# Minibinder mutations against 8-oxo-dGTP diphosphatase

The target is 8-oxo-dGTP diphosphatase from Spirochaetales.

Target sequence: MVDKIQMIGTAFLPIDKSNKKILVSKRSMNKKYFPGYWEVIGGNLEFGEDFTDCVIREVKEEINCNIKNLTHLHSRTMYLNDLMYITVAYYGEILEEPVFNKNEISEIKWITENEIDDFEFCPGDVELLKIGFKSIK

Starting binder: SAAGFFAFIEAYFGDEETAAAVSEAVHKVLKNPGKTETAKRGDDTYEVSAEETEDGYDITIIDNNDEESTLKFPKLPR

The predicted pose of the binder on its target:
């Protein structure tokens, strides 16, 4: 049992509002957990970062893009006994064609809402995607 | 994303292979609430089940010493 601890991460949904699409990524096949499962971009907050700094860093690291119009989407908490995980999710527009980091990502795809069920997503990401599509309709 | 979820589970259990097995079982019960899944790591077993609540899902994880842990997974906002 750990003492009461909060862990914090961000998620980011790149949007294409004109085509009503969101960019999703497939985890590298070398990953220990859920290799080949689909997810949204994101990662843990580092000490000294604001939430948007974390999003900007993760997007650069994973797909080598700058972003604009970064907008809060949703925040949520999960608990495992005394351990609390906080997710702060954003959406926005990427400014370049994504070039994904093959150590992290094996495939990327712009999807419509109707295509969500065509993919096996990591836990919690379908819910974020549904919120994201509602926000860009 | 999955990275944050795995870090969360791994921090609790303190072992990557246990975290992976338990995480897969959690994923399965979230897709099929009402079913029980078993995760195994060496001599340890974990029985995992999910119950829908007003605030989300309560996922119960019971090890082979009858020690219980509860994962609270939120629903989408109203």
């Amino acid at each position: 049992m750990v003492d009461k601890i909060q862990m914090i991460g961000t998620a980011f949904l790149p949007i294409d509002k004109s085509n009503k699409k969101i960019l999703v990524s497939k985890r590298s096949m070398n990953k220990k957990y859920f290799p080949g499962y689909w997810e949204v971009i994101g990662g843990n907050l580092e000490f000294g970062e604001d939430f948007t700094d974390c999003v900007i860093r993760e997007v650069k690291e994973e797909i080598n893009c700058n972003i604009k119009n970064l907008t809060h989407l949703h925040s949520r908490t999960m608990y495992l006994n005394d351990l609390m995980y906080i997710t702060v999710a954003y959406y926005g527009e990427i400014l370049e064609e994504p070039v994904f980091n093959k150590n992290e990502i094996s495939e990327i795809k712009w999807i419509t809402e109707n295509e969500i069920d065509d993919f096996e997503f990591c836990p919690g990401d379908v819910e974020l995607l549904k919120i994201g599509f509602k926000s860009i309709k | 994303s999955a990275a944050g979820f795995f870090a969360f589970i791994e921090a609790y259990f303190g072992d990557e292979e246990t975290a992976a097995a338990v995480s897969e079982a959690v994923h399965k019960v979230l897709k099929n609430p009402g079913k029980t899944e078993t995760a195994k790591r060496g001599d340890d077993t974990y029985e995992v089940s999910a119950e829908e609540t007003e605030d989300g899902y309560d996922i119960t994880i019971i090890d082979n010493n009858d020690e219980e842990s509860t994962l609270k997974f939120p629903k989408l906002p109203r």

All structures and binding outcomes here are computed, not measured.

## F8->L

Would F8->L in the binder's first helix be a gain or a loss for binding?

A large predicted gain. Phenylalanine rests against target M78, Y79, L80, L83, M84 and Y85. Leucine keeps all but Y85 and adds M7, so a smaller, branched side chain probably fits this hydrophobic patch better. This candidate becomes the parent sequence.

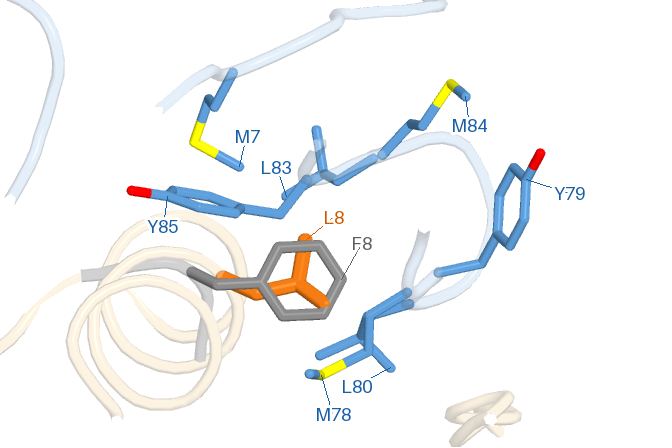
F8->L beside target M7, M78, L80 and Y85, with the old side chain gray, the new one orange and target residues blue. Only one of the repeated predictions is pictured each time, with dashes for its possible hydrogen bonds; a bond that most other predictions lack is treated as absent in the text.

## G4->Y

What does G4->Y do to target engagement?

Engagement is predicted to weaken. Glycine only grazes target Y85, whereas tyrosine meets target M78 and Y85 and hydrogen-bonds to the P123 backbone. However, binder F5 loses M78 and P123, and binder L71 loses M78. The ring may crowd out better packing. The parent sequence stays.

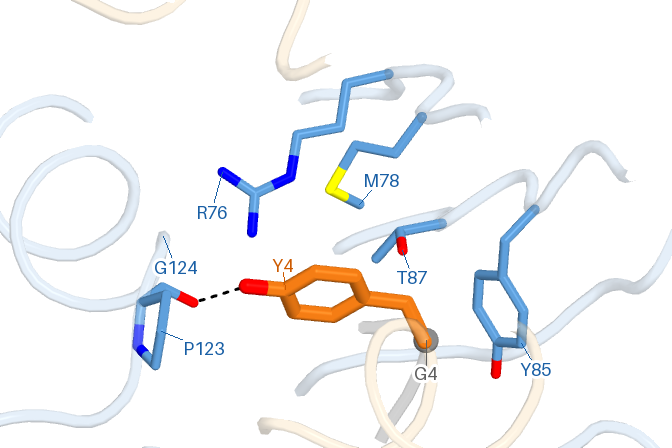
G4->Y near target M78, Y85 and P123.

## E17->Q

Which direction does binding move with E17->Q?

Predicted binding stays flat. This second-helix glutamate only brushes target K32, and glutamine finds no lasting partner. The charge appears dispensable, and the parent sequence is unchanged.

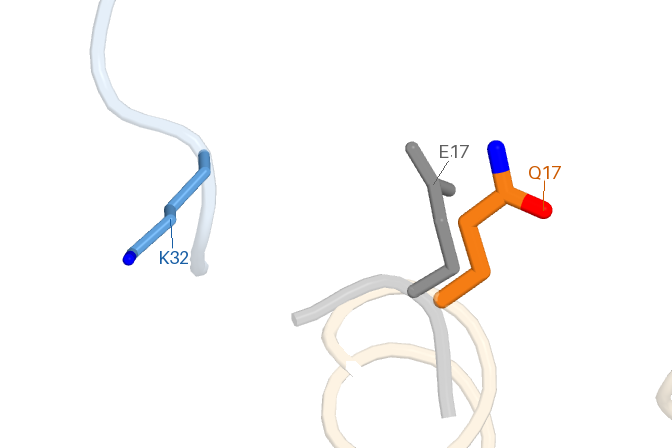
E17->Q near target K32.

## S1->P, G4->A, E16->D and E17->D

Do S1->P, G4->A, E16->D and E17->D make the binder stick better?

No, predicted binding is much worse, and the candidate is dropped. Proline touches target A11 and V40 but lacks serine's hydrogen bonds to target V40 and D125. Binder A4 meets target Y85, while binder D16 forms a salt bridge with target K32 and D17 has no stable contact. Losing the N-terminal bonds is a plausible cause, though no mutation is isolated.

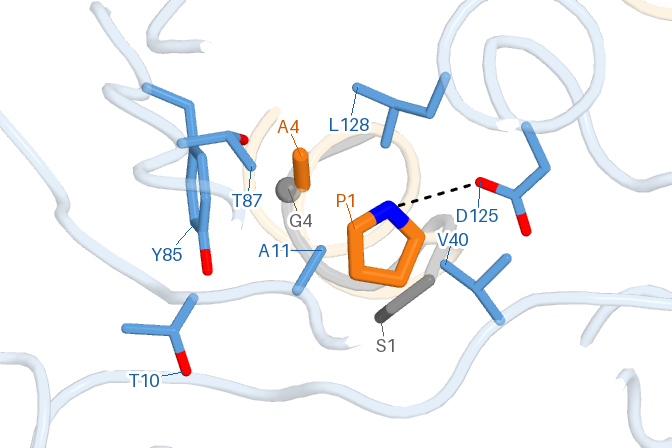
S1->P and G4->A near target A11, V40, Y85 and D125.

## F5->Y, F6->Y, T70->S and P77->N

Does combining F5->Y, F6->Y, T70->S and P77->N affect binding?

It seems to: modelled binding weakens sharply. Binder position 5 trades target M78 for F34, position 6 loses target R27 and F34, and position 77 releases target I131. Binder S70 preserves the backbone bonds to target N81. Added polarity may disrupt nonpolar packing, but the blame cannot be divided. None is kept.

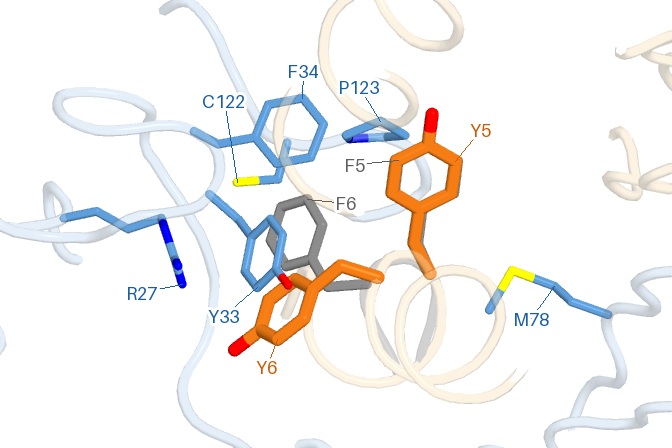
F5->Y and F6->Y among target R27, Y33, F34, M78 and P123.

## A19->M, E24->K, E68->R and K72->A

Verdict on A19->M, E24->K, E68->R and K72->A?

Strongly detrimental, as predicted, so the parent sequence stands. Methionine loses alanine's contact with target Y33, and binder F5 and L71 leave target M78. The charge reversals lie at the margins, near target F34 and N81, while binder A72 retains its backbone pairing with target Y79. Lost packing may explain the drop, without singling out a mutation.

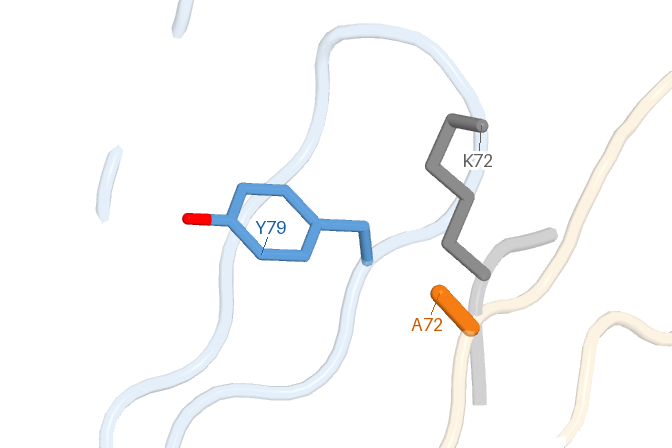
K72->A beside target Y79.

## E17->D and A19->V

Would E17->D with A19->V be a gain or a loss?

A predicted gain. In the second helix, aspartate makes no consistent contact, while valine lies against target Y33 as alanine did. Valine may cover that ring better, but the contacts do not establish this, and binder F6 even loses target R27. Both mutations enter the parent sequence.

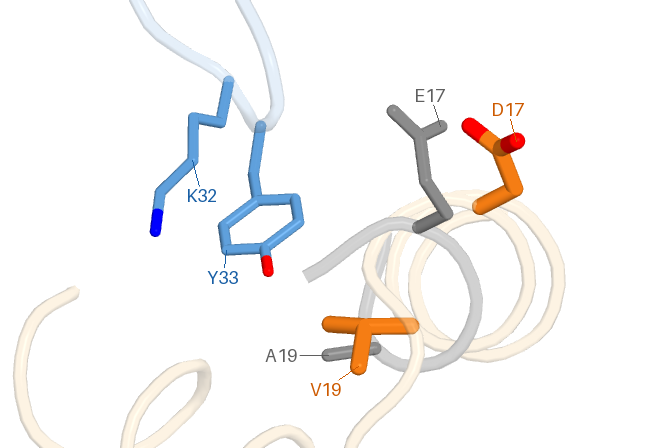
A19->V and E17->D near target K32 and Y33.

## F5->L and F6->L

What follows for target engagement from F5->L and F6->L?

Probably no change. Binder L5 keeps target M78 and P123 and adds F34, while binder L6 keeps target Y33 and F34. These first-helix positions seem to need hydrophobic bulk more than aromatic rings. The pair is not adopted.

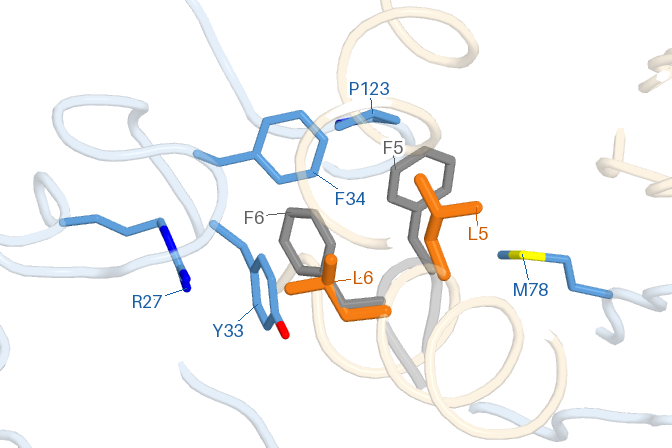
F5->L and F6->L beside target Y33, F34, M78 and P123.

## Y12->Q

Which way does Y12->Q move binding?

Nowhere, in the prediction. Glutamine retains tyrosine's contact with target L80 and hydrogen bond to N81, but gives up L83. A polar amide apparently does enough here. The parent sequence keeps tyrosine.

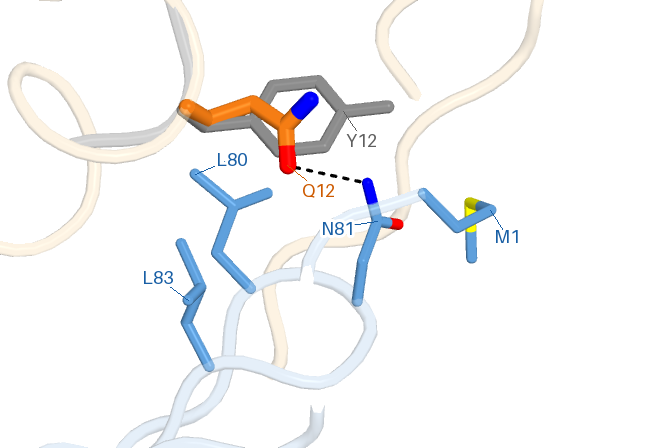
Y12->Q near target L80, N81 and L83.

## L8->F and E10->M

Does the binder stick better with L8->F and E10->M?

No, it is predicted to bind far worse. The restored phenylalanine misses target M7 and M78, consistent with the earlier preference for leucine. Methionine forfeits glutamate's salt bridge to target K32 and hydrogen bond to Y33. Binder F5 also leaves target M78. Both mutations may contribute, and neither is kept.

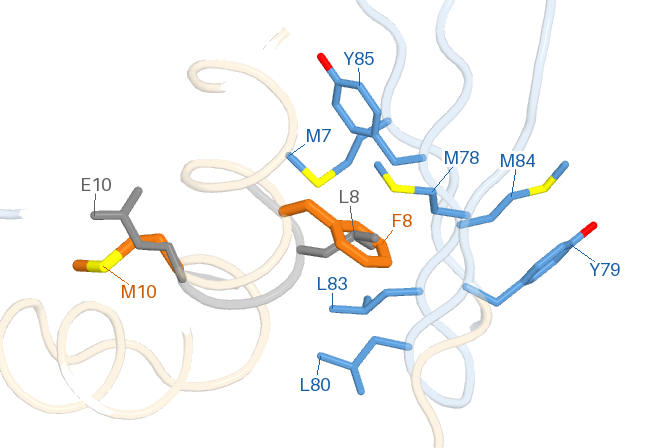
L8->F and E10->M, with target M7, M78, L80 and Y85.

## A3->E

Does A3->E affect binding?

It doesn't appear to in the model. Both side chains touch target G43 from the start of the first helix, and glutamate gains no charged partner. The site seems permissive, and the parent sequence stays.

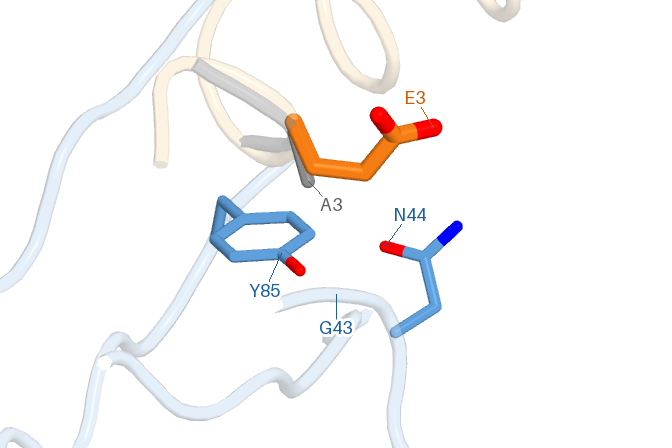
A3->E near target G43, N44 and Y85.

## L30->I and L76->A

Verdict on L30->I and L76->A?

Computationally neutral. Binder position 30 loses a glancing contact with target P123. In the binder's tail, alanine keeps target E127 but no longer reaches K130 or I131, suggesting that this packing adds little. The candidate is set aside.

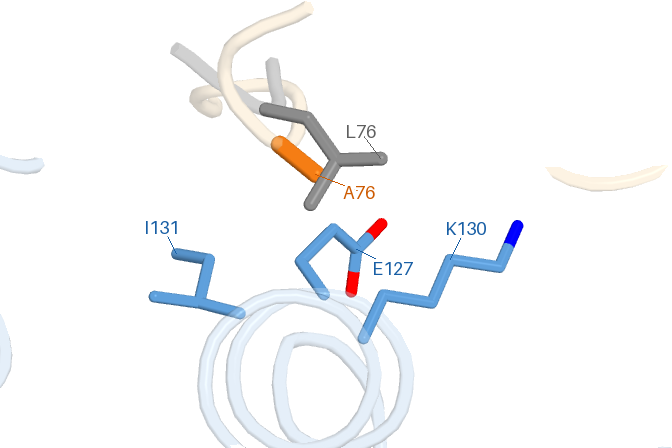
L76->A beside target E127, K130 and I131.

## S23->A and R78->Q

Would S23->A with R78->Q be a gain or a loss?

Neither is predicted. Alanine sits against target F34 just as serine does, and the binder's last residue has no persistent contact in either form. The parent sequence remains.

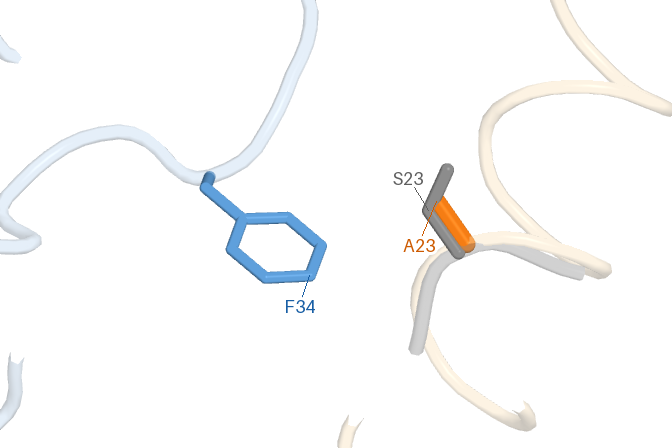
S23->A beside target F34.

## A7->Q, A11->V, E16->Q and T70->V

How does engagement respond to A7->Q, A11->V, E16->Q and T70->V?

Probably no change. Binder Q7 adds target M7 and a hydrogen bond to N44, while binder V11 exchanges target M7 for L83. Binder Q16 loses the salt bridge to target K32, and binder V70 keeps the backbone bonds to target N81. Gains and losses may cancel, or all be minor. None is carried forward.

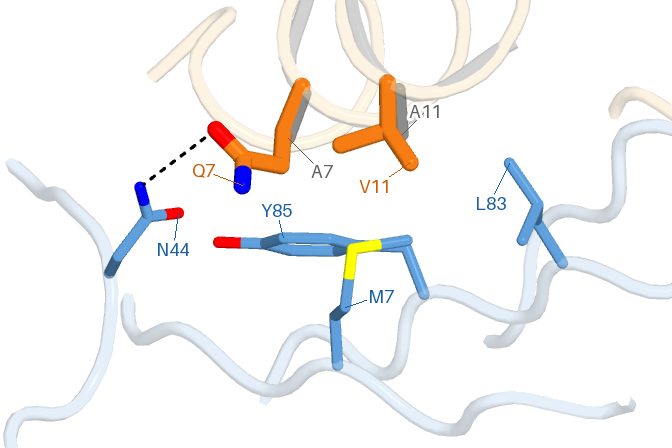
A7->Q and A11->V among target M7, N44, L83 and Y85.

## S23->A

Which direction does binding move with S23->A alone?

It stays level in the calculation. Contact with target F34 persists, so the serine hydroxyl appears unnecessary. The parent sequence is retained.

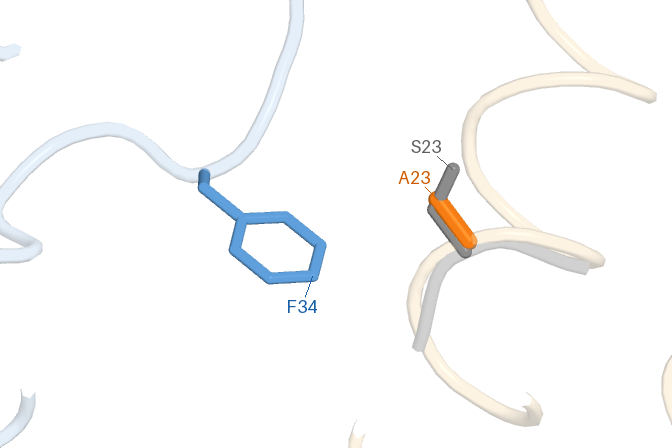
S23->A next to target F34.

## E16->D

Does E16->D make the binder stick better?

No, predicted binding stays roughly where it was. The shorter acid keeps the salt bridge to target K32 and adds a hydrogen bond to Y33, without evident benefit. Either acid seems to suit this site, and the parent sequence keeps glutamate.

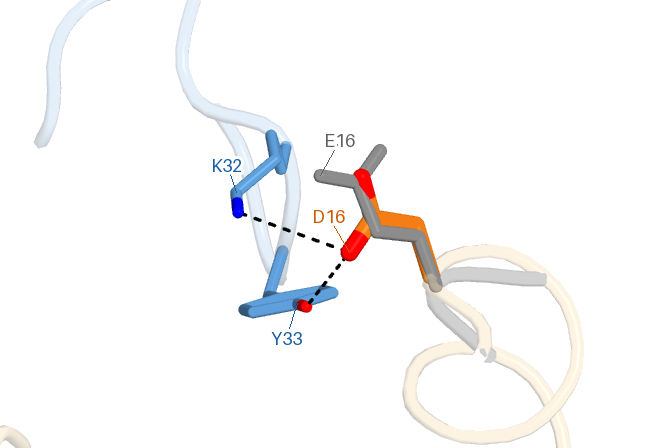
E16->D near target K32 and Y33.

## F5->L, I9->L, T70->L and L76->A

Is binding affected by F5->L, I9->L, T70->L and L76->A together?

It seems to be: predicted binding improves. Binder L5 holds target M78 and P123, while binder L9 only skims target L80, as isoleucine did. On the binder's fourth strand, L70 preserves the backbone bonds to target N81, and in the tail A76 keeps only target E127. The contacts do not explain the gain, and no mutation can claim it alone. All are kept.

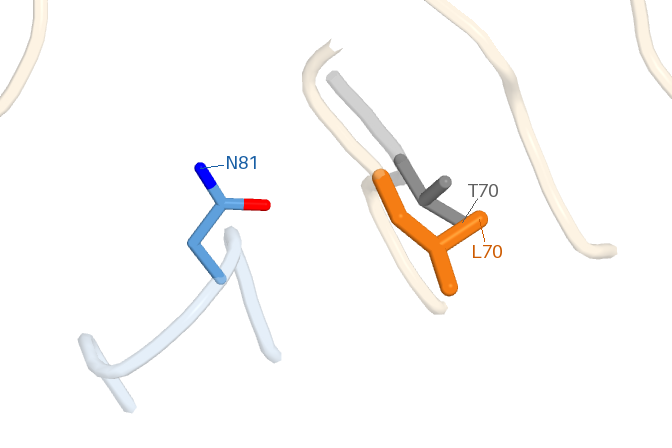
T70->L beside target N81.

## The resulting binder

This last candidate is the best overall, with far better predicted binding than the start. It carries F5->L, F8->L, I9->L, E17->D, A19->V, T70->L and L76->A.

Final sequence: SAAGLFALLEAYFGDEDTVAAVSEAVHKVLKNPGKTETAKRGDDTYEVSAEETEDGYDITIIDNNDEESLLKFPKAPR

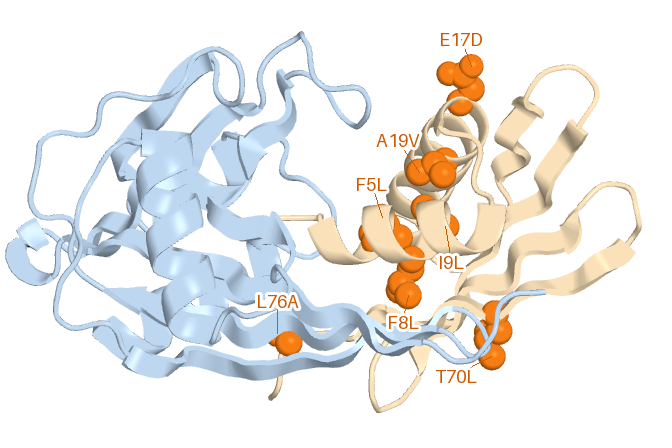
The final complex, with the target pale blue, the binder pale orange and side chains that differ from the start as orange spheres.

## What the predictions favor

The clearest preference is leucine over phenylalanine at binder position 8, against the target's hydrophobic patch around M7, M78 and L80. Binder position 5 suits leucine or phenylalanine reaching target M78 and P123. Every candidate that loses this M78 contact fares worse.

Target Y33 and F34 take nonpolar partners: phenylalanine or leucine at binder position 6, and a compact residue such as valine at 19. Binder positions 70 and 72 pair with target N81 and Y79 through the backbone, which survives varied side chains. Binder H27 and K31 bond to target E120 and binder F73 covers target M78 and P123, though these positions are never varied.

The predictions favor keeping binder S1 and E10 for their hydrogen bonds, and avoiding tyrosine at position 4. Proline at 1, tyrosines at 5 and 6, and methionine at 10 or 19 are suspect, but appear only in combinations. Binder positions 3, 12, 16, 17 and 23 tolerate the single mutations tried, and extra contacts alone do not ensure better predicted binding.